The target is a MerR-like DNA binding protein from Hyphomicrobiales, or possibly one domain of it. Its binding site spanned helices, strands and loops, where exposed aromatic rings lay among charged side chains and accessible backbone groups.

Target sequence: MKLTVTAVAHATGVPPALLMQWVSRGVVSYGEGDEPPAGQGIAAVFGRRRLTQVAITGALTRAGAMPGRAARLAFAFSDRENGVDEDGAFLRRTASELFSSRESFLVAAPTDPPVVVGVPPGTAHSRIVAAACNWTNPPGTLVLHLDPIVLAAFSRAASLH

The starting design was a 63-residue minibinder: MSPELAKELRRLIYAVHNIVEGLEDIRNNGRGSEQQYEYIEEQLDFAGRLMERIREIREEERR

Computed backbone of the complex, before any changes:
Amino acid sequence: MKLTVTAVAHATGVPPALLMQWVSRGVVSYGEGDEPPAGQGIAAVFGRRRLTQVAITGALTRAGAMPGRAARLAFAFSDRENGVDEDGAFLRRTASELFSSRESFLVAAPTDPPVVVGVPPGTAHSRIVAAACNWTNPPGTLVLHLDPIVLAAFSRAASLH
Amino acid sequence: MSPELAKELRRLIYAVHNIVEGLEDIRNNGRGSEQQYEYIEEQLDFAGRLMERIREIREEERR
Repeated sequence: MKLTVTAVAHATGVPPALLMQWVSRGVVSYGEGDEPPAGQGIAAVFGRRRLTQVAITGALTRAGAMPGRAARLAFAFSDRENGVDEDGAFLRRTASELFSSRESFLVAAPTDPPVVVGVPPGTAHSRIVAAACNWTNPPGTLVLHLDPIVLAAFSRAASLH
Repeated sequence: MSPELAKELRRLIYAVHNIVEGLEDIRNNGRGSEQQYEYIEEQLDFAGRLMERIREIREEERR
């Protein structure tokens, strides 16, 4: 998957100028699957991992998170291959992929690195909150449902072709 | 093992997985992005804090 700034912006709902500001200020950095511009006037190319990181960063900033923290939280989903189930047991995942047979959540306490939690489909919200709080030390636990954010970003990116 | 200690050990195991996988990615690619190093550093700091908390729990649970 190879996307322009405009394609990522449309897919995620992040304005193109803001996305480029995030990149220029190091809020979001080029990494695996991306092609930084080779020089002035040469367009950058973004891969699947950046698409999901930008989508989640956008959702978190719309919810009030500072962009730097939002992007660091999103990195756990976009670029890392680890998660846990509702009981805290380790789950292997693929970077930028939702769990195939579970719903995916990003969970973080204010001072802790985030974790990607996979729960059985149809799990009640109260049980999801309990699983998140069993992992973290409340209060102040952030819980973000990743599926609608990630699926919307991929769907919009695909519709641009 | 107490539930409190078991929780902190699970969190530590998760952090160690992230640290090892992050370092292996950098080694296999021959370089690492700023985000990869920052994430590893955050996980290392977290793991250190977990070890301190684990020590405190063990001390509190001794008679």

All structures here were generated by models, and all effects on binding were predicted from them rather than measured.

The binder met the target with two helices. On the first, Lys7, Arg11 and Tyr14 gathered around the target's Trp135, while Tyr14, Asn18 and Glu21 reached its Asn82. On the second, Gln35 and Tyr39 lay against the target's Phe75, and Gln43 and Phe46 against its Pro113. Each variant was made by mutating the best binder so far, called the parent, and was compared with it.

Variant 1 changed arginine 10 to histidine and asparagine 29 to histidine, and was expected to bind about as well as the parent. Arg10 had rested on the target's Gly88, whereas His10 found no lasting partner. His29 turned a glancing contact with the target's Glu32 into a hydrogen bond. The loss and gain may have cancelled, or both may have mattered little. Neither mutation was kept.

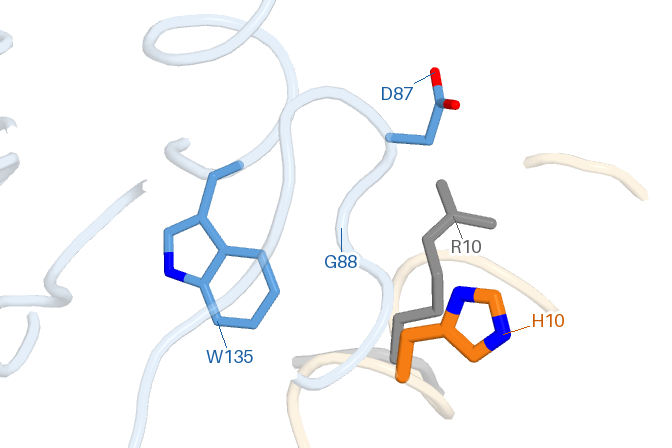
Arginine 10 to histidine, with the old side chain gray, the new one orange, and target residues Asp87, Gly88 and Trp135 blue. The close-ups each come from a single predicted structure, whose polar contacts are dashed; the text counts only contacts that most of the models share.

Variant 2 combined tyrosine 14 to methionine, glycine 22 to tryptophan, glutamine 35 to tryptophan and glutamate 38 to tryptophan. It was expected to be a much weaker binder. In the parent, Tyr14 covered the target's Asn82, Gly83, Val84, Val115 and Trp135, and Gln35 hydrogen-bonded to its Ser29 backbone and Gln53. The variant could not be placed reliably on the target, so crowding by the bulky new rings was only a possible explanation.

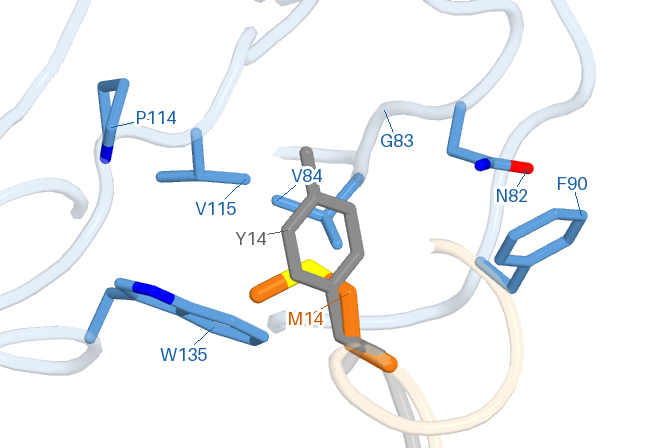
Tyrosine 14 to methionine, overlaid on the parent's pose near target residues Asn82, Val84, Val115 and Trp135.

Variant 3 carried tyrosine 14 to glutamine, glutamine 35 to arginine, glutamine 36 to glutamate and glutamine 43 to asparagine, and the prediction was a weaker binder. Arg35 stretched along the target helix bearing Phe75, Glu36 formed a salt bridge with the target's Arg80, and Asn43 stayed on its Pro113. Gln14, however, retained only Asn82 of the tyrosine's target partners. That lost packing may have outweighed the gains on the second helix.

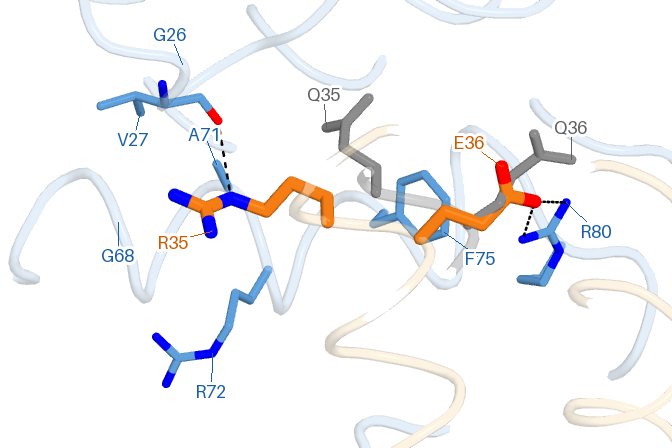
Glutamine 35 to arginine and glutamine 36 to glutamate, with target residues Val27, Arg72, Phe75 and Arg80.

In variant 4, tyrosine 14 to asparagine and glutamate 42 to tyrosine together weakened predicted binding. The short, polar Asn14 hydrogen-bonded to the target's Gly88 backbone but replaced none of the ring's packing. Tyr42 gave up a salt bridge with the target's Arg72 to meet its loop from Thr111 to Pro113. Either loss could have been responsible.

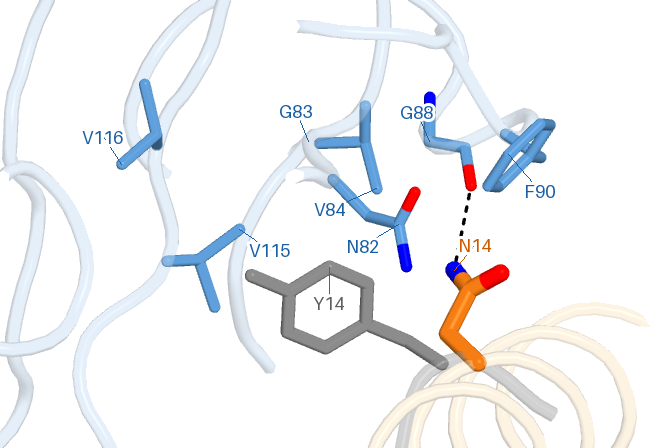
Tyrosine 14 to asparagine, among target residues Asn82, Val84, Gly88 and Val115.

Variant 5, with arginine 11 to tryptophan and tyrosine 39 to valine, left expected binding about the same and was not adopted. Trp11 exchanged the arginine's links to the target's Asp112 and Trp135 for nonpolar contact with its Val84, Val115 and Ala132. Val39 still touched the target's Phe75 but no longer reached Ala76 or Arg80. New burial on one helix perhaps offset the loss on the other.

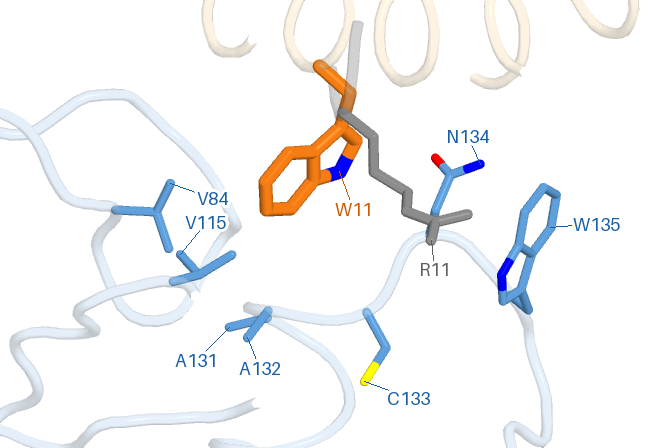
Arginine 11 to tryptophan, with target residues Val84, Val115, Ala132 and Trp135.

Variant 6 changed glutamate 38 to methionine, tyrosine 39 to serine, glutamate 42 to lysine and arginine 49 to methionine. A far weaker binder was expected, and no trustworthy model of the complex emerged. The parent's Glu42 and Arg49 had paired with the target's Arg72 and Asp112, respectively. Removing both charge pairs along with the ring at position 39 plausibly left the second helix with little grip.

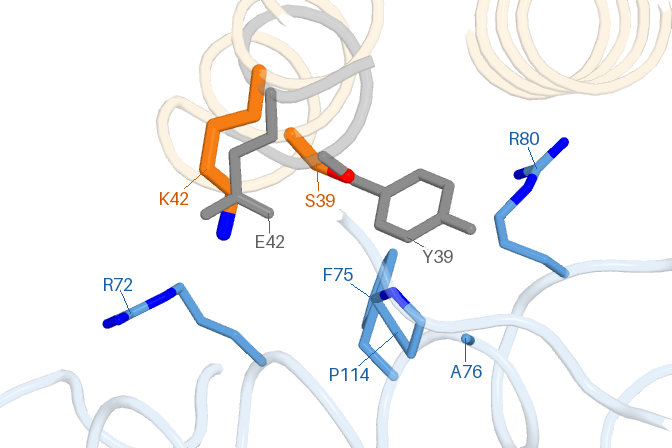
Tyrosine 39 to serine and glutamate 42 to lysine, overlaid on the parent's pose near target residues Arg72, Phe75 and Arg80.

Variant 7 introduced lysine 7 to arginine, glutamate 21 to tyrosine, glutamine 35 to histidine and arginine 49 to lysine, and was expected to bind much more weakly. Arg7 and His35 still hydrogen-bonded to the target backbone. Tyr21 gained packing but lost the salt bridge to the target's Arg92, and Lys49 let go of its Thr111 and Asp112. Lysine keeps arginine's charge without its reach or forked hydrogen-bonding group, which may have contributed.

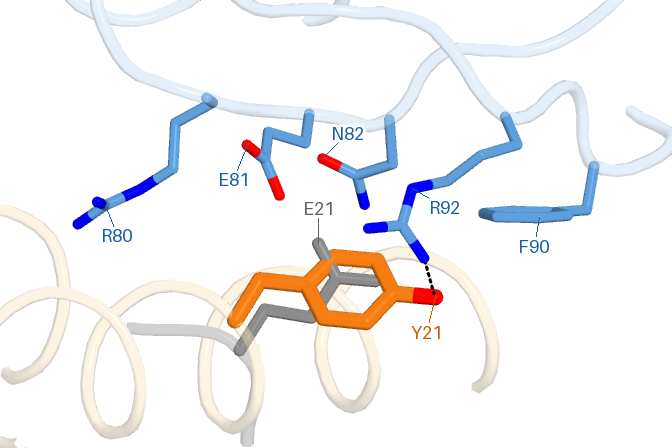
Glutamate 21 to tyrosine, beside target residues Glu81, Asn82, Phe90 and Arg92.

Variant 8 brought together lysine 7 to glutamate, glutamate 8 to phenylalanine, tyrosine 14 to valine and serine 33 to lysine. It was expected to be a weaker binder. Phe8 gained contact with the target's Trp135, but Val14 packed only against its Phe90, and Lys33, in the binder's loop, held nothing. Glu7 lost the lysine's hydrogen bonds, and Arg11 lost its salt bridge to the target's Asp112. The first helix seemed to give up more than it gained.

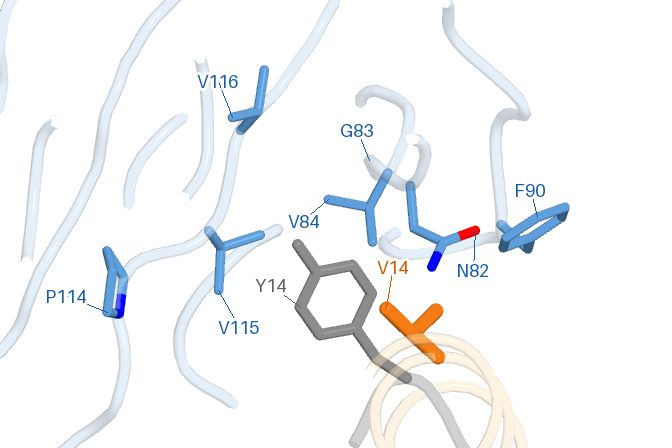
Tyrosine 14 to valine, with target residues Asn82, Val84, Phe90 and Val115.

For variant 9, histidine 17 to serine and glutamine 35 to methionine, expected binding was essentially unchanged, so the starting design remained the parent. Ser17 largely withdrew from the target's Phe90. Met35 traded hydrogen bonds to the target's Ser29 and Gln53 for packing on its Ala71, while staying on Phe75. This patch apparently accepted a flexible nonpolar side chain as readily as an amide.

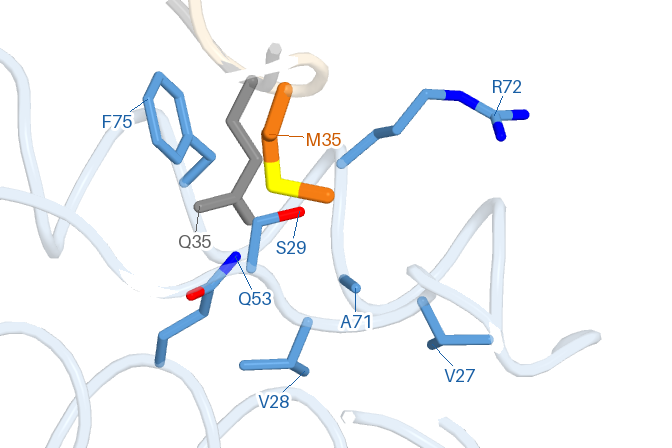
Glutamine 35 to methionine, near target residues Ser29, Gln53, Ala71 and Phe75.

Variant 10 paired glutamate 21 to glutamine with arginine 31 to leucine. It was expected to be a stronger binder and became the parent. Glu21 had formed a salt bridge with the target's Arg92, but sat close to its negatively charged Glu81. Neutral Gln21 kept the hydrogen bond to the target's Asn82 and added others to the backbone of Asp79 and Glu81. Because Leu31, like the arginine before it, stayed clear of the target, relief of repulsion and the new hydrogen bonds were the likelier cause, although the mutations were not tested apart.

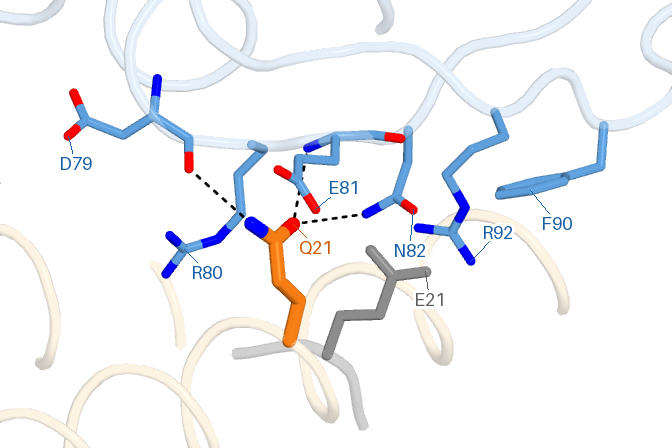
Glutamate 21 to glutamine, with target residues Asp79, Glu81, Asn82 and Arg92.

Variant 11 changed glutamine 21 to asparagine and phenylalanine 46 to tyrosine, giving weaker predicted binding. Shorter by one methylene, Asn21 still reached the target's Asn82 but not the backbone of Asp79 or Glu81. Tyr46 lay on the target's Asp112 and Pro113 as phenylalanine had, although the binder's Arg11 lost its salt bridge to Asp112. Both the shortened amide and the added hydroxyl may have carried a cost.

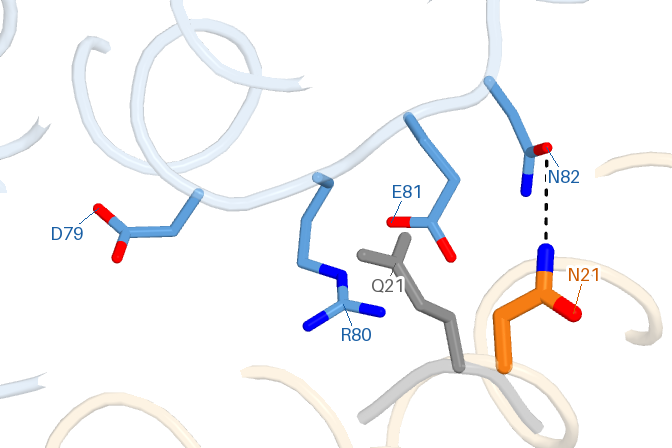
Glutamine 21 to asparagine, beside target residues Asp79, Arg80, Glu81 and Asn82.

With arginine 11 to methionine and tyrosine 14 to serine, variant 12 was expected to be a much weaker binder. Met11 touched the target's Cys133 in place of Asp112 and Trp135, and Ser14 merely grazed its Val84. These binder positions sit one helical turn apart, so changing both probably stripped away a continuous stretch of interface.

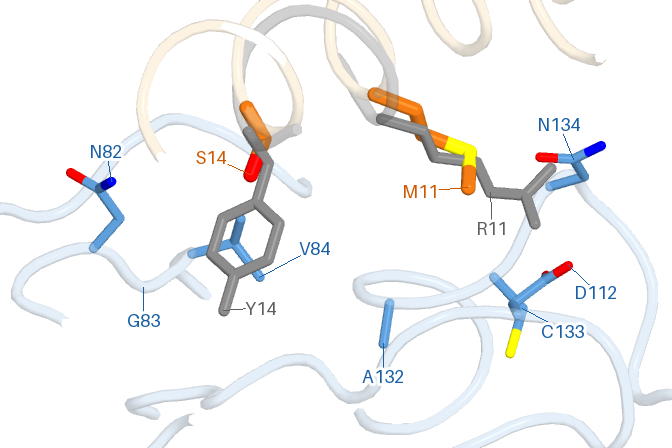
Tyrosine 14 to serine and arginine 11 to methionine, with target residues Asn82, Val84, Asp112 and Cys133.

Variant 13 combined tyrosine 14 to glutamine, glutamine 21 to glutamate, glutamine 35 to arginine and glutamine 36 to glutamate. Predicted binding fell sharply, and the pose was too uncertain for contacts to be read. The variant repeated three mutations of variant 3 and restored the acid that had sat near the target's Glu81, so lost packing and renewed repulsion may have added up.

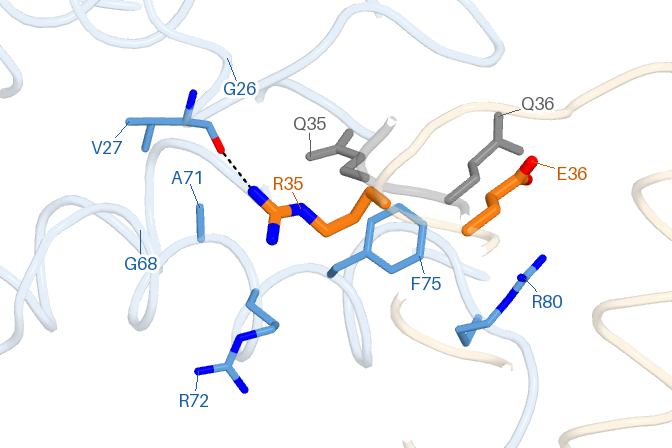
Glutamine 35 to arginine and glutamine 36 to glutamate, near target residues Val27, Ala71, Phe75 and Arg80.

Variant 14, histidine 17 to serine with tyrosine 39 to phenylalanine, was expected to bind more strongly, and both mutations were carried forward. Phe39 lost contact with the target's Pro114 but stayed on Phe75, Ala76 and Arg80, suggesting that the ring was sufficient without its hydroxyl. Ser17 made less contact than histidine, yet Tyr14 gained a hydrogen bond to the target's Asn82 backbone. That had also happened in variant 9 without a net gain, which pointed tentatively to Phe39.

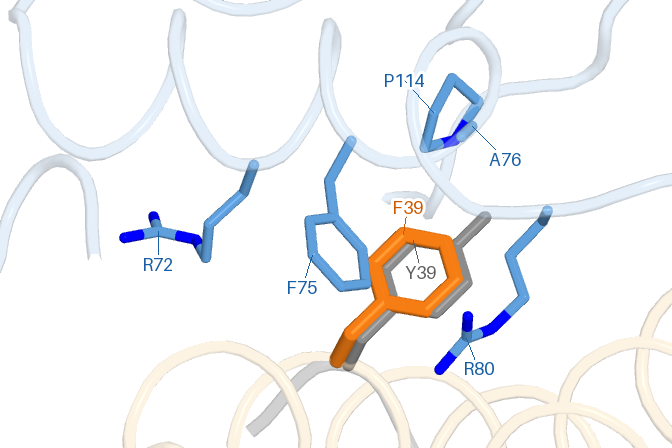
Tyrosine 39 to phenylalanine, with target residues Phe75, Ala76, Arg80 and Pro114.

Variant 15 changed tyrosine 14 to leucine and glutamine 36 to tryptophan, and a much weaker binder was expected. Leu14 packed against the target's Asn82, Phe90 and Val115, but left Gly83, Val84 and Trp135 and could not reproduce the tyrosine's hydrogen bonds to the backbone. Trp36 added contact with the target's Phe75 and Asp79, which either failed to compensate or brought a cost of its own.

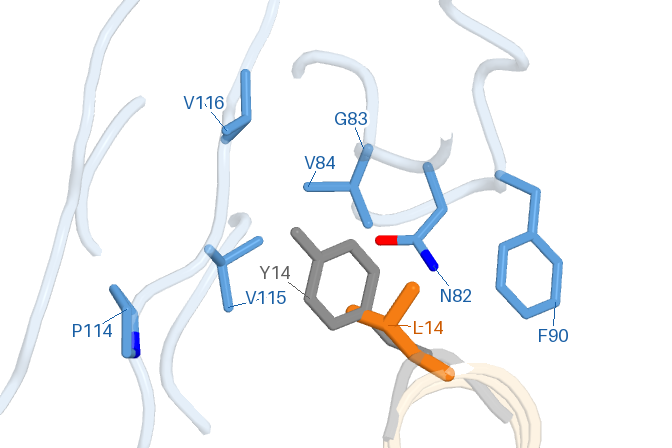
Tyrosine 14 to leucine, among target residues Asn82, Val84, Phe90 and Val115.

Variant 16 carried glutamate 8 to leucine and isoleucine 19 to valine. Expected to be a stronger binder, it became the parent. Glu8 had only brushed the target's Asn137, whereas Leu8 settled against Trp135, whose broad ring suits a hydrophobic partner. The binder's Arg11 also shifted from the target's Asp112 to its Pro113 backbone and Val115. Position 19 had no stable contact before or after, so Leu8 seemed the likelier contributor.

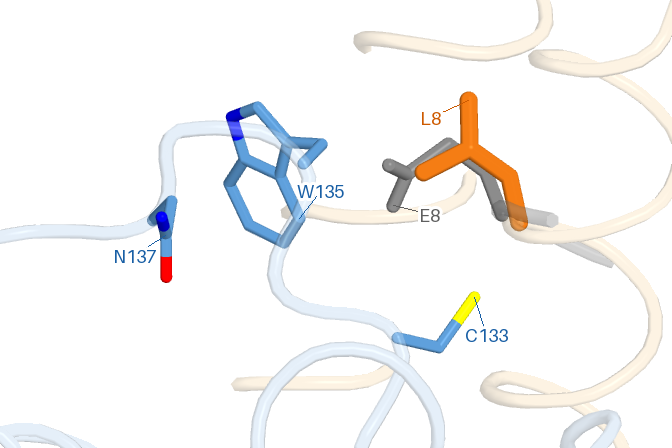
Glutamate 8 to leucine, with target residues Cys133, Trp135 and Asn137.

In variant 17, glutamate 42 to glutamine and phenylalanine 46 to isoleucine made expected binding far weaker. Gln42 lost the salt bridge to the target's Arg72. Ile46 remained on the target's Pro113 and Trp135 but exchanged Asp112 for Asn134. Unlike the amide at position 21, Gln42 gained no hydrogen bonds in return for the lost charge, and a branched side chain may have covered the proline less well than a flat ring.

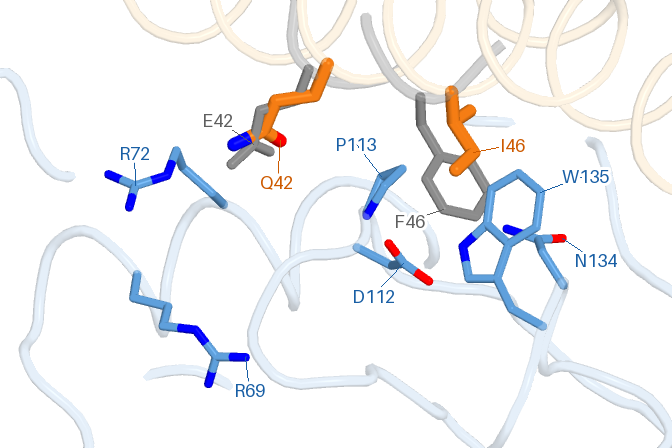
Phenylalanine 46 to isoleucine and glutamate 42 to glutamine, with target residues Arg72, Asp112, Pro113 and Trp135.

Variant 18 combined alanine 6 to isoleucine, arginine 10 to glycine, tyrosine 14 to valine and glutamine 35 to methionine. It was expected to be a stronger binder, and all four were kept. Ile6 reached the target's Ala89, which alanine had not, while Gly10 gave up the arginine's hold on Asp87 and Gly88. Val14 packed against the target's Asn82, Gly83, Phe90 and Val115, far more broadly than in variant 8. Met35 lay on the target's Arg72 and Phe75, and the binder's Glu38 gained a salt bridge to that arginine. Removing the side chain at position 10 may have let the helix sit close enough for valine to fit, but no mutation could be credited alone.

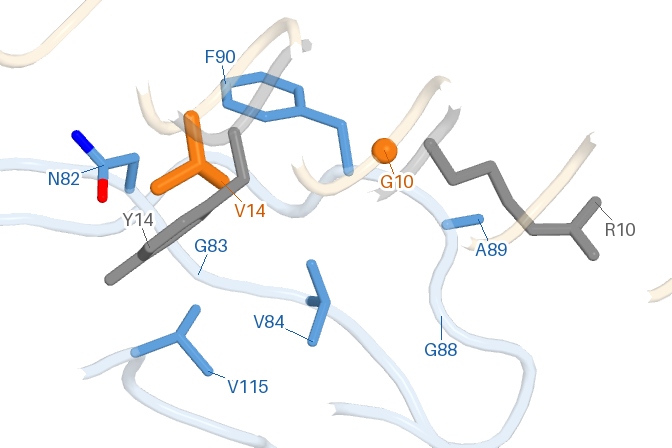
Tyrosine 14 to valine and arginine 10 to glycine, with target residues Asn82, Gly88, Ala89, Phe90 and Val115.

Variant 18 was the best design overall, and it also carried the mutations of variants 10, 14 and 16. Its interface was modelled with confidence, and it was expected to be a much stronger binder than the starting design.

Final sequence: MSPELIKLLGRLIVAVSNVVQGLEDIRNNGLGSEMQYEFIEEQLDFAGRLMERIREIREEERR

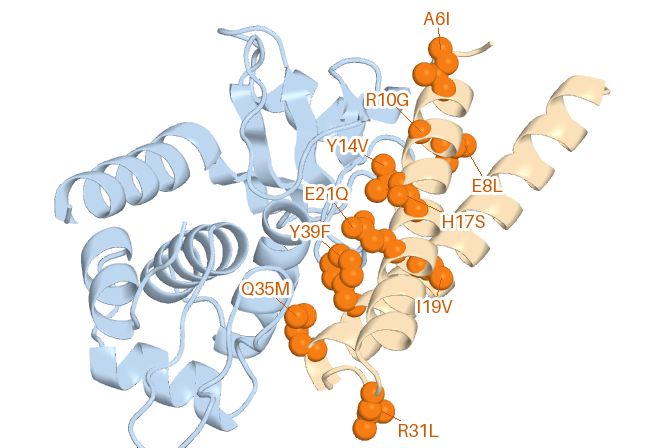
The final complex, with the target pale blue, the binder pale orange, and side chains that differ from the start as orange spheres.

On the binder's first helix, the predictions favored hydrophobic side chains at positions 6 and 8, facing the target's Ala89 and Trp135, with Arg11 retained to hydrogen-bond to the target backbone. At position 21, beside the target's Glu81, designs with glutamine fared better than those with an acid or a shorter amide. Position 14 called for broad packing around the target's Asn82 and Val115, supplied by tyrosine, or by valine in the company of Ile6, Gly10 and Met35.

On the second helix, they favored methionine or glutamine at 35 and phenylalanine at 39 against the target's Phe75, glutamates at 38 and 42 for its Arg72, phenylalanine at 46 over its Pro113, and arginine at 49 for its Asp112. The changes to avoid, all judged in combination with others, were serine or amide side chains at 14, several new tryptophans at once, and loss of the charge pairs at 42 and 49.